# Editing a minibinder against a flavodoxin-like domain-containing protein

Target, a flavodoxin-like domain-containing protein: MKKALIAFGTRYGATANTAQVISETLRQQGVDVNVVDLKHEKIKDITQYDLVVVGSGIQINRWTGEPEDFLKKHQKTLGVKNLALYVCCGSATTGKQEDFDDAKRKYLQEKAVKYQLQPVALGLFGGVYNYNKEPWWAKKALEADRPRVEATYKAIEPGIYDTRDLAAIKNWAAELTKF

Starting binder: SEEDEAEGMRILDAMADPDISDEEYERLLERLLELMGENFGFDDEDLERFRRFFQSVHEENENAFFWEHLLKFIQF

Predicted structure:
Amino acid sequence: MKKALIAFGTRYGATANTAQVISETLRQQGVDVNVVDLKHEKIKDITQYDLVVVGSGIQINRWTGEPEDFLKKHQKTLGVKNLALYVCCGSATTGKQEDFDDAKRKYLQEKAVKYQLQPVALGLFGGVYNYNKEPWWAKKALEADRPRVEATYKAIEPGIYDTRDLAAIKNWAAELTKF
Amino acid sequence: SEEDEAEGMRILDAMADPDISDEEYERLLERLLELMGENFGFDDEDLERFRRFFQSVHEENENAFFWEHLLKFIQF
Repeated sequence: MKKALIAFGTRYGATANTAQVISETLRQQGVDVNVVDLKHEKIKDITQYDLVVVGSGIQINRWTGEPEDFLKKHQKTLGVKNLALYVCCGSATTGKQEDFDDAKRKYLQEKAVKYQLQPVALGLFGGVYNYNKEPWWAKKALEADRPRVEATYKAIEPGIYDTRDLAAIKNWAAELTKF
Repeated sequence: SEEDEAEGMRILDAMADPDISDEEYERLLERLLELMGENFGFDDEDLERFRRFFQSVHEENENAFFWEHLLKFIQF
């Protein structure tokens, strides 16, 4: 019987909801899953887990602080565990392979190298666009792109677009039990 | 505040002007970073990342693509 930790950090809810999708998929396969929001809960000992999944949102070309601090704090233990990393970012939503490859390289591959980690899986997923809560410094850039998002994705609520491929996330998560 | 939002958005519009002078761009950038630091939860590292980003757009004469560059920089 395997035990998994899903530890995530986010400024926006897409990373949290993705963690729940992953946890449900793993639980359906008989895995005992603990889901931790690193903003609200501190984890000191991760040695009990057979699989660790670490997720982050991206803002201004970097991981949010909490999941990155988690990688740094636990890098020695994570280096010898089955580790999966994921990020939720807009570069996954453009439909351009170049954008996807660049994001995977800089947010996942280079991040793993930085902390001397050998992840068994890397996940690059879309995010959730909330046009009802745009900070003013981002507003014009986001509004210029909004027609693309509205043409490509279905609103889940007025002004809120989920760009994630949930089937792809579930399939990615299901493969984690093979390691 | 609403006043800070209006000022910040005017600054961003001015910085996107391809004809802006180096001196005016730097002046507006400093004010923009001040407003952002006061109104959002950016730490000093975040503000320095914004500074380098905005400086590079101007130094590379890419102001005509200002909003496209900003979108790529802020992708969530």

All structures and binding effects described here come from computation, not experiment.

1. G8E with L70F likely disfavors complex formation, and strongly. In the starting binder, G8 in helix 1 grazes target W136, and L70 in helix 4 rests on target A141. The variant yields no reliable pose. Either larger side chain may crowd the interface, but their effects cannot be separated. The starting design remains the current lead.

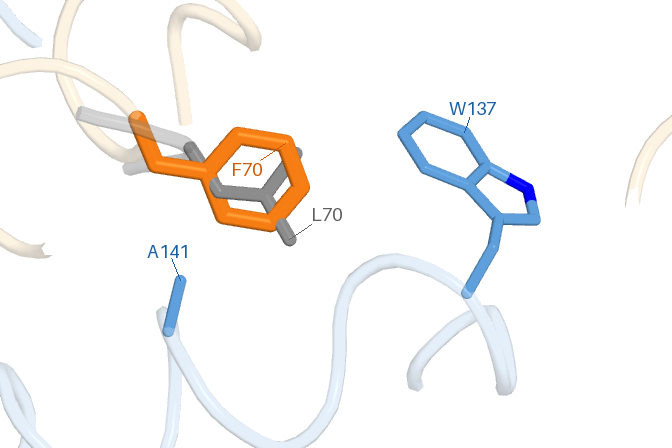
Binder edit L70F near target W137 and A141, with the old side chain in gray, the new one in orange and target residues in blue. Only one of the repeated predictions is pictured each time, with dashes for its possible hydrogen bonds; a bond that most other predictions lack is treated as absent in the text.

2. For R49Q, the model reports essentially unaltered binding. Binder R49 in helix 3 lies against target I60 and R62, close to the latter's positive charge. Glutamine removes that repulsion and still touches R62, but loses I60, so gain and loss may cancel. The edit is not kept.

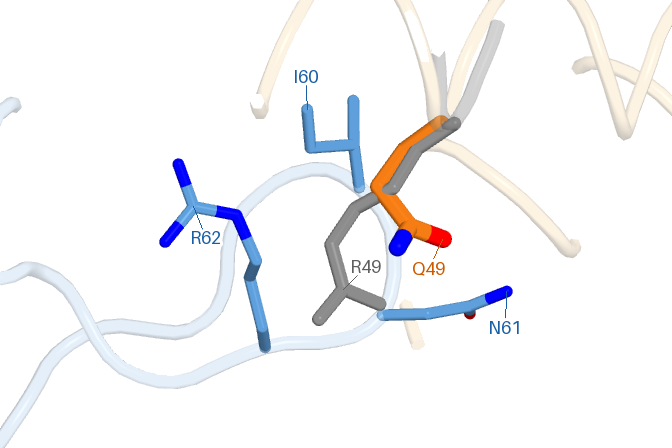
Binder edit R49Q with target I60, N61 and R62.

3. Predicted binding after D43H and F73L is about the same. Binder loop residue 43 loses its salt bridge to target R62. In helix 4, L73 still meets target I60 but lacks F73's packing and backbone hydrogen bond with target N61. Binder L70 gains contact with target W137, which may compensate. Neither edit is kept.

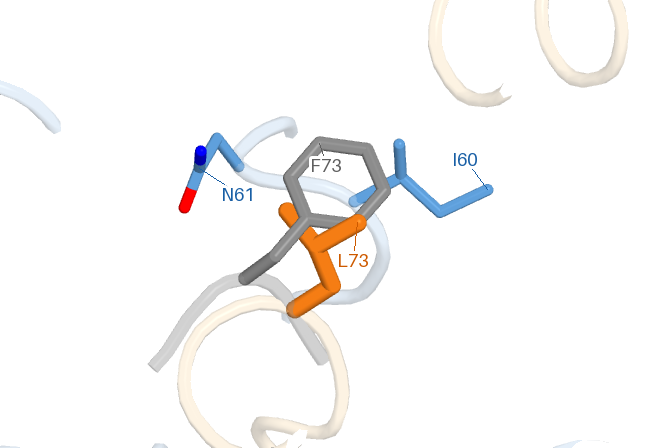
Binder edit F73L with target I60 and N61.

4. With G41Q and Q75G, modelled binding improves over the current lead. Both sit in binder loops. Position 41 gives up a backbone hydrogen bond to target R11, while position 75 trades a hydrogen bond to target Y129 for a backbone-to-backbone bond with target G90. Binder I74 also gains a backbone bond with target I60, although binder D43 and E45 lose their salt bridges to target R62. A small, flexible glycine may let the binder's tail settle closer, but neither edit is tested alone. This variant becomes the current lead.

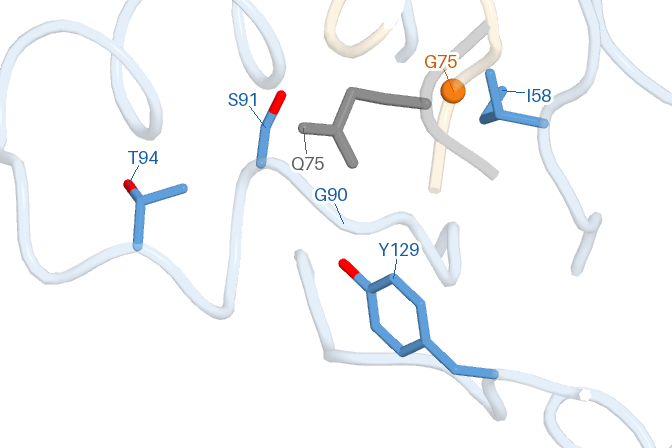
Binder edit Q75G with target I58, G90, S91, T94 and Y129.

5. If the binder is given F76E, it will likely bind the target about as well as before. Its terminal F76 touches target Y129 and L142 and shares a backbone hydrogen bond with target G90. Glutamate instead touches target Y12 and bonds to the backbone of target I58, suggesting that the tail has an alternative, comparable resting place. The current lead keeps F76.

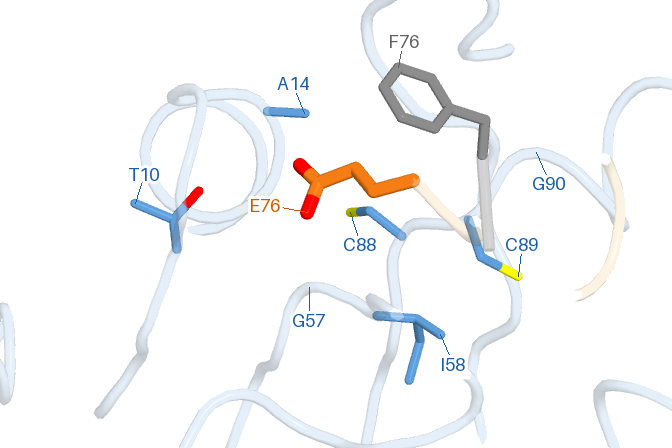
Binder edit F76E with target residues including T10, A14, I58 and G90.

6. F54Y with W67H likely disfavors complex formation. Binder position 54 in helix 3 makes no lasting target contact in either form. In helix 4, histidine meets target K140 and A141 as tryptophan does, but binder D13 stops packing against K140. Binder D43 and E45 regain their salt bridges to target R62 without rescuing the variant. The smaller ring may bury less surface, or the new hydroxyl may disturb the binder's fold. Both edits are dropped.

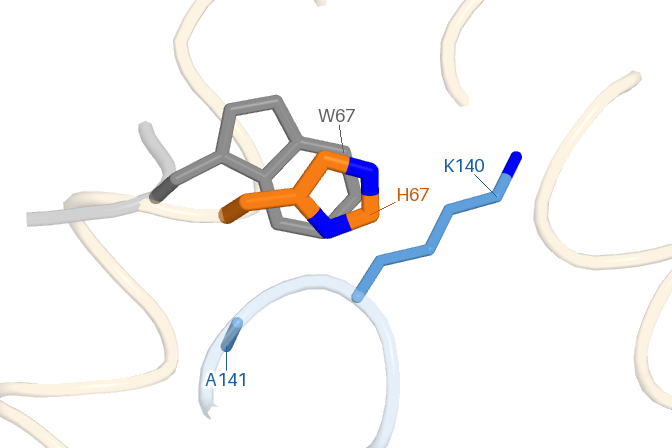
Binder edit W67H with target K140 and A141.

7. For L12V, the model reports little change in binding. Binder L12 in helix 1 lies against target W136 and W137, whereas the shorter valine only brushes W137. Binder M9 also loses contact with target K140, and binder F73 its backbone bond to target N61. Neighboring nonpolar residues may cover the tryptophans well enough. L12 stays.

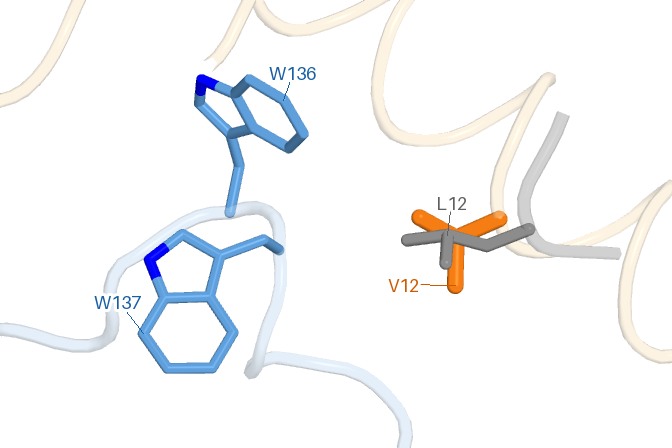
Binder edit L12V with target W136 and W137.

8. Predicted binding after M36I is stronger. Binder M36 in helix 2 touches target W136 and W137, while isoleucine touches only W137, so the contacts do not explain the gain. One possibility is that a stiffer, branched side chain gives up less freedom on binding. The variant becomes the current lead, adding M36I to G41Q and Q75G.

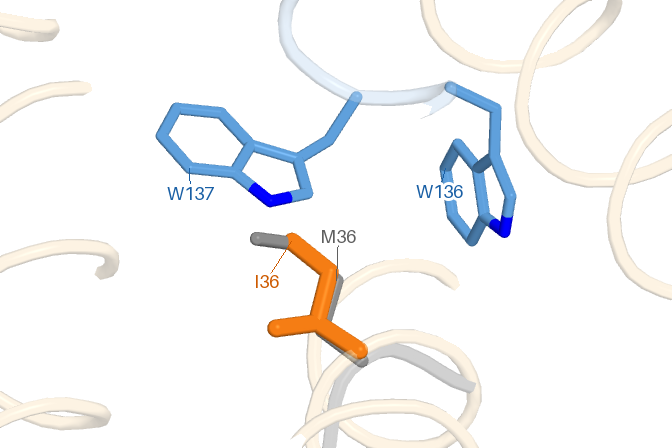
Binder edit M36I with target W136 and W137.

9. If the binder is given F42K, it will likely bind the target far worse. Binder loop residue F42 nestles against target I60 and W137, and with lysine there the complex cannot be placed reliably. This hydrophobic patch probably suits an aromatic ring and offers little to offset burying a charge. The edit is rejected.

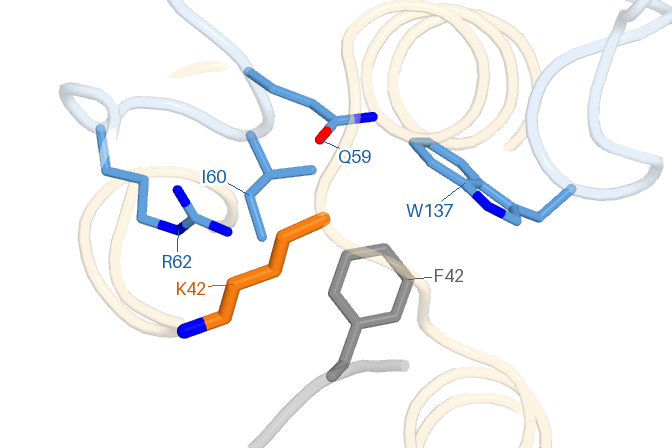
Binder edit F42K, with the variant laid onto the earlier design's pose beside target Q59, I60, R62 and W137.

10. D46P likely disfavors complex formation by a wide margin. Binder D46 in helix 3 lies against target I60 and R62 and forms a salt bridge with R62. Proline scarcely reaches either. Farther away, binder M9 loses target W136 and binder F40 loses target P135. Proline lacks both the charge and a backbone amide hydrogen, so the cost may combine a lost ion pair with a distorted helix. D46 stays.

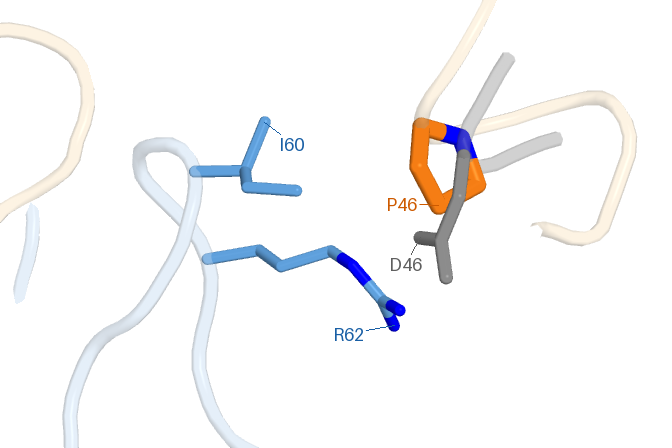
Binder edit D46P with target I60 and R62.

11. For V57A with W67H, the model reports greatly impaired binding. Binder position 57 in helix 3 has no persistent target contact before or after. H67 retains target A141, but both it and binder D13 lose their packing against target K140. Among other shifts, binder F73 loses a backbone bond to target I60. W67H is shared with variant 6, which casts suspicion on the smaller ring, although alanine could also loosen the binder's own packing. Neither edit is kept.

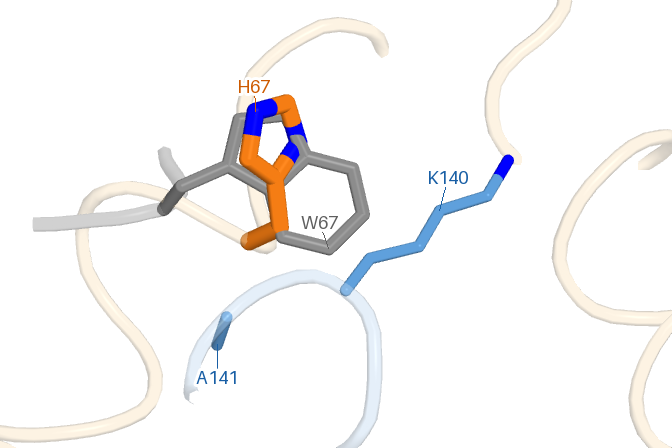
Binder edit W67H beside target K140 and A141.

12. With I74T, modelled binding holds roughly steady against the current lead. In binder helix 4, threonine preserves isoleucine's contacts with target W137 and A138 but loses target L142 and the backbone bond to target I60. Its similar branched shape may suffice, perhaps helped by new contacts from binder I36 to target W136 and binder F76 to target Y12. I74 stays.

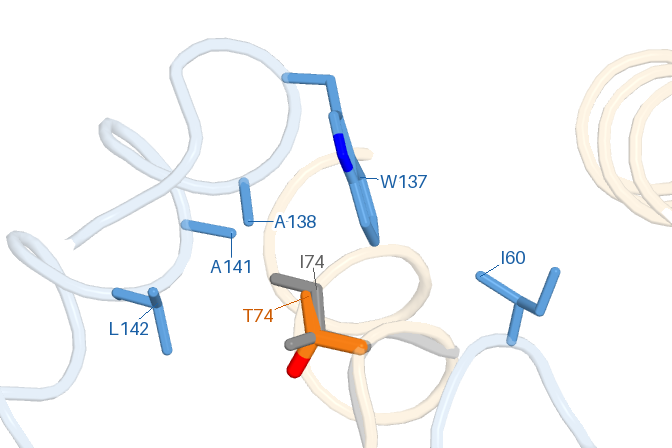
Binder edit I74T with target I60, W137, A138, A141 and L142.

13. If the binder is given F54Y and F76R, it will likely bind the target far worse. The pose shifts: binder Y54 now reaches target W137, position 76 leaves target Y129 without finding a stable partner, and binder D46 stops packing against target R62. Since glutamate is tolerated at position 76 in variant 5, losing the ring seems an insufficient explanation. Arginine itself may be responsible, or F54Y, which also appears in variant 6. Both are discarded.

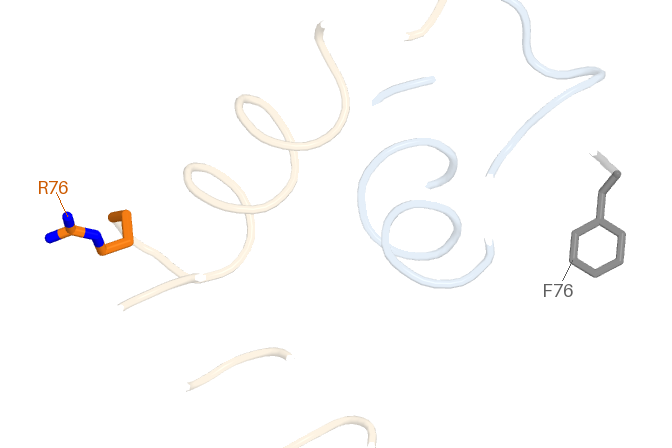
Binder edit F76R, with the old binder laid onto the new pose and no target residue near enough to draw.

14. Predicted binding after L32V is about the same. Both side chains reach target W136 from binder helix 2, and binder I36 now touches that tryptophan too. A smaller hydrophobic residue appears adequate here, but the current lead keeps L32.

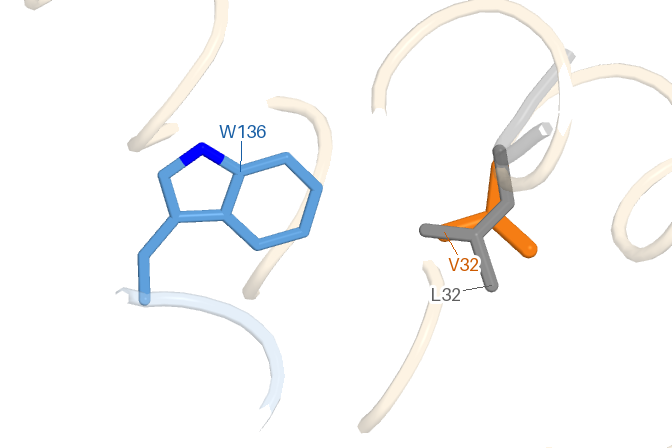
Binder edit L32V with target W136.

15. With L12R, modelled binding deteriorates relative to the current lead. Arginine retains leucine's contact with target W137 but replaces packing against target W136 with a hydrogen bond to its backbone. Binder D13 also loses its packing against target K140. Because valine is tolerated here despite reduced contact, the penalty probably comes from placing a long, charged group beside the rings. The edit is rejected.

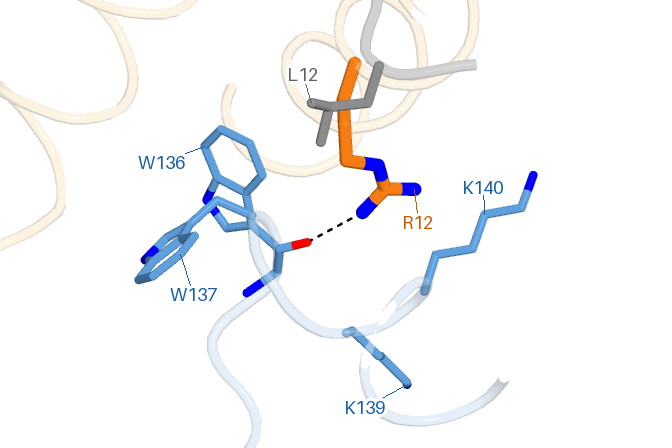
Binder edit L12R with target W136, W137, K139 and K140.

16. F40R likely disfavors complex formation severely. Binder loop residue F40 covers target P135, W136 and W137, whereas arginine finds no lasting contact. Binder M9 and L12 also lose W136, and binder I74 loses its backbone bond to target I60. Contacts gained elsewhere do not make up for this, suggesting that the phenyl ring anchors the surrounding hydrophobic cluster. F40 stays.

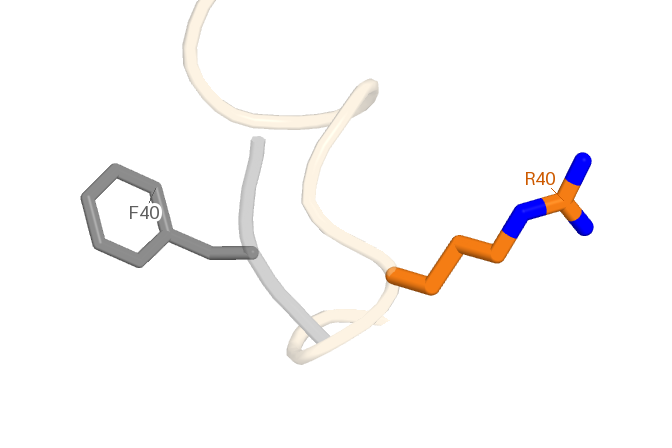
Binder edit F40R, with the old binder laid onto the new pose and no target residue close enough to show.

The best design overall is variant 8, carrying M36I, G41Q and Q75G. It is predicted to bind far better than the starting design, and its interface is modelled with confidence.

Final binder: SEEDEAEGMRILDAMADPDISDEEYERLLERLLELIGENFQFDDEDLERFRRFFQSVHEENENAFFWEHLLKFIGF

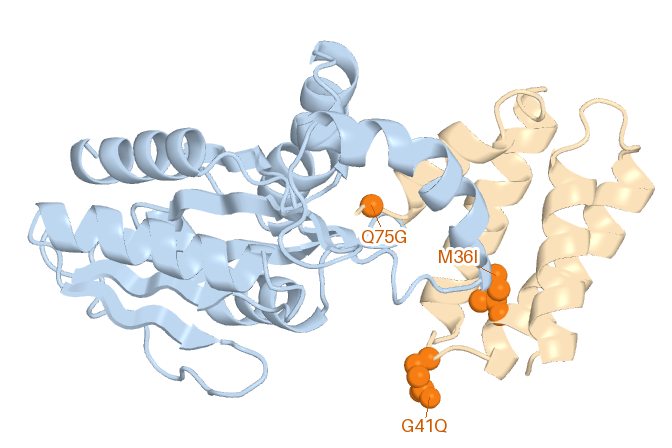
The whole final complex, with the target in pale blue, the binder in pale orange and side chains that differ from the start as orange spheres.

The predictions favor a binder that surrounds target W136, W137 and I60 with nonpolar side chains. Binder F40 and F42 supply aromatic rings, supported by L12, L32 and I36 and by the unedited M9, L35 and F50. Isoleucine is preferred to methionine at position 36, and valine is acceptable at 12 or 32. Binder helix 4 extends the hydrophobic surface over target A141 and L142. There tryptophan appears preferable to histidine at 67, though only paired edits support this, and position 74 tolerates threonine.

Among polar contacts, the predictions favor keeping binder D46 opposite target R62, while the salt bridges from binder D43 and E45 appear dispensable. The favored design also bonds its backbone at positions 73 to 75 to target I60 and G90, with glycine at 75 introduced alongside glutamine at 41. The binder changes to avoid are positively charged side chains at 12, 40 or 42, proline at 46, and the pairs G8E with L70F, F54Y with F76R, and W67H with either F54Y or V57A.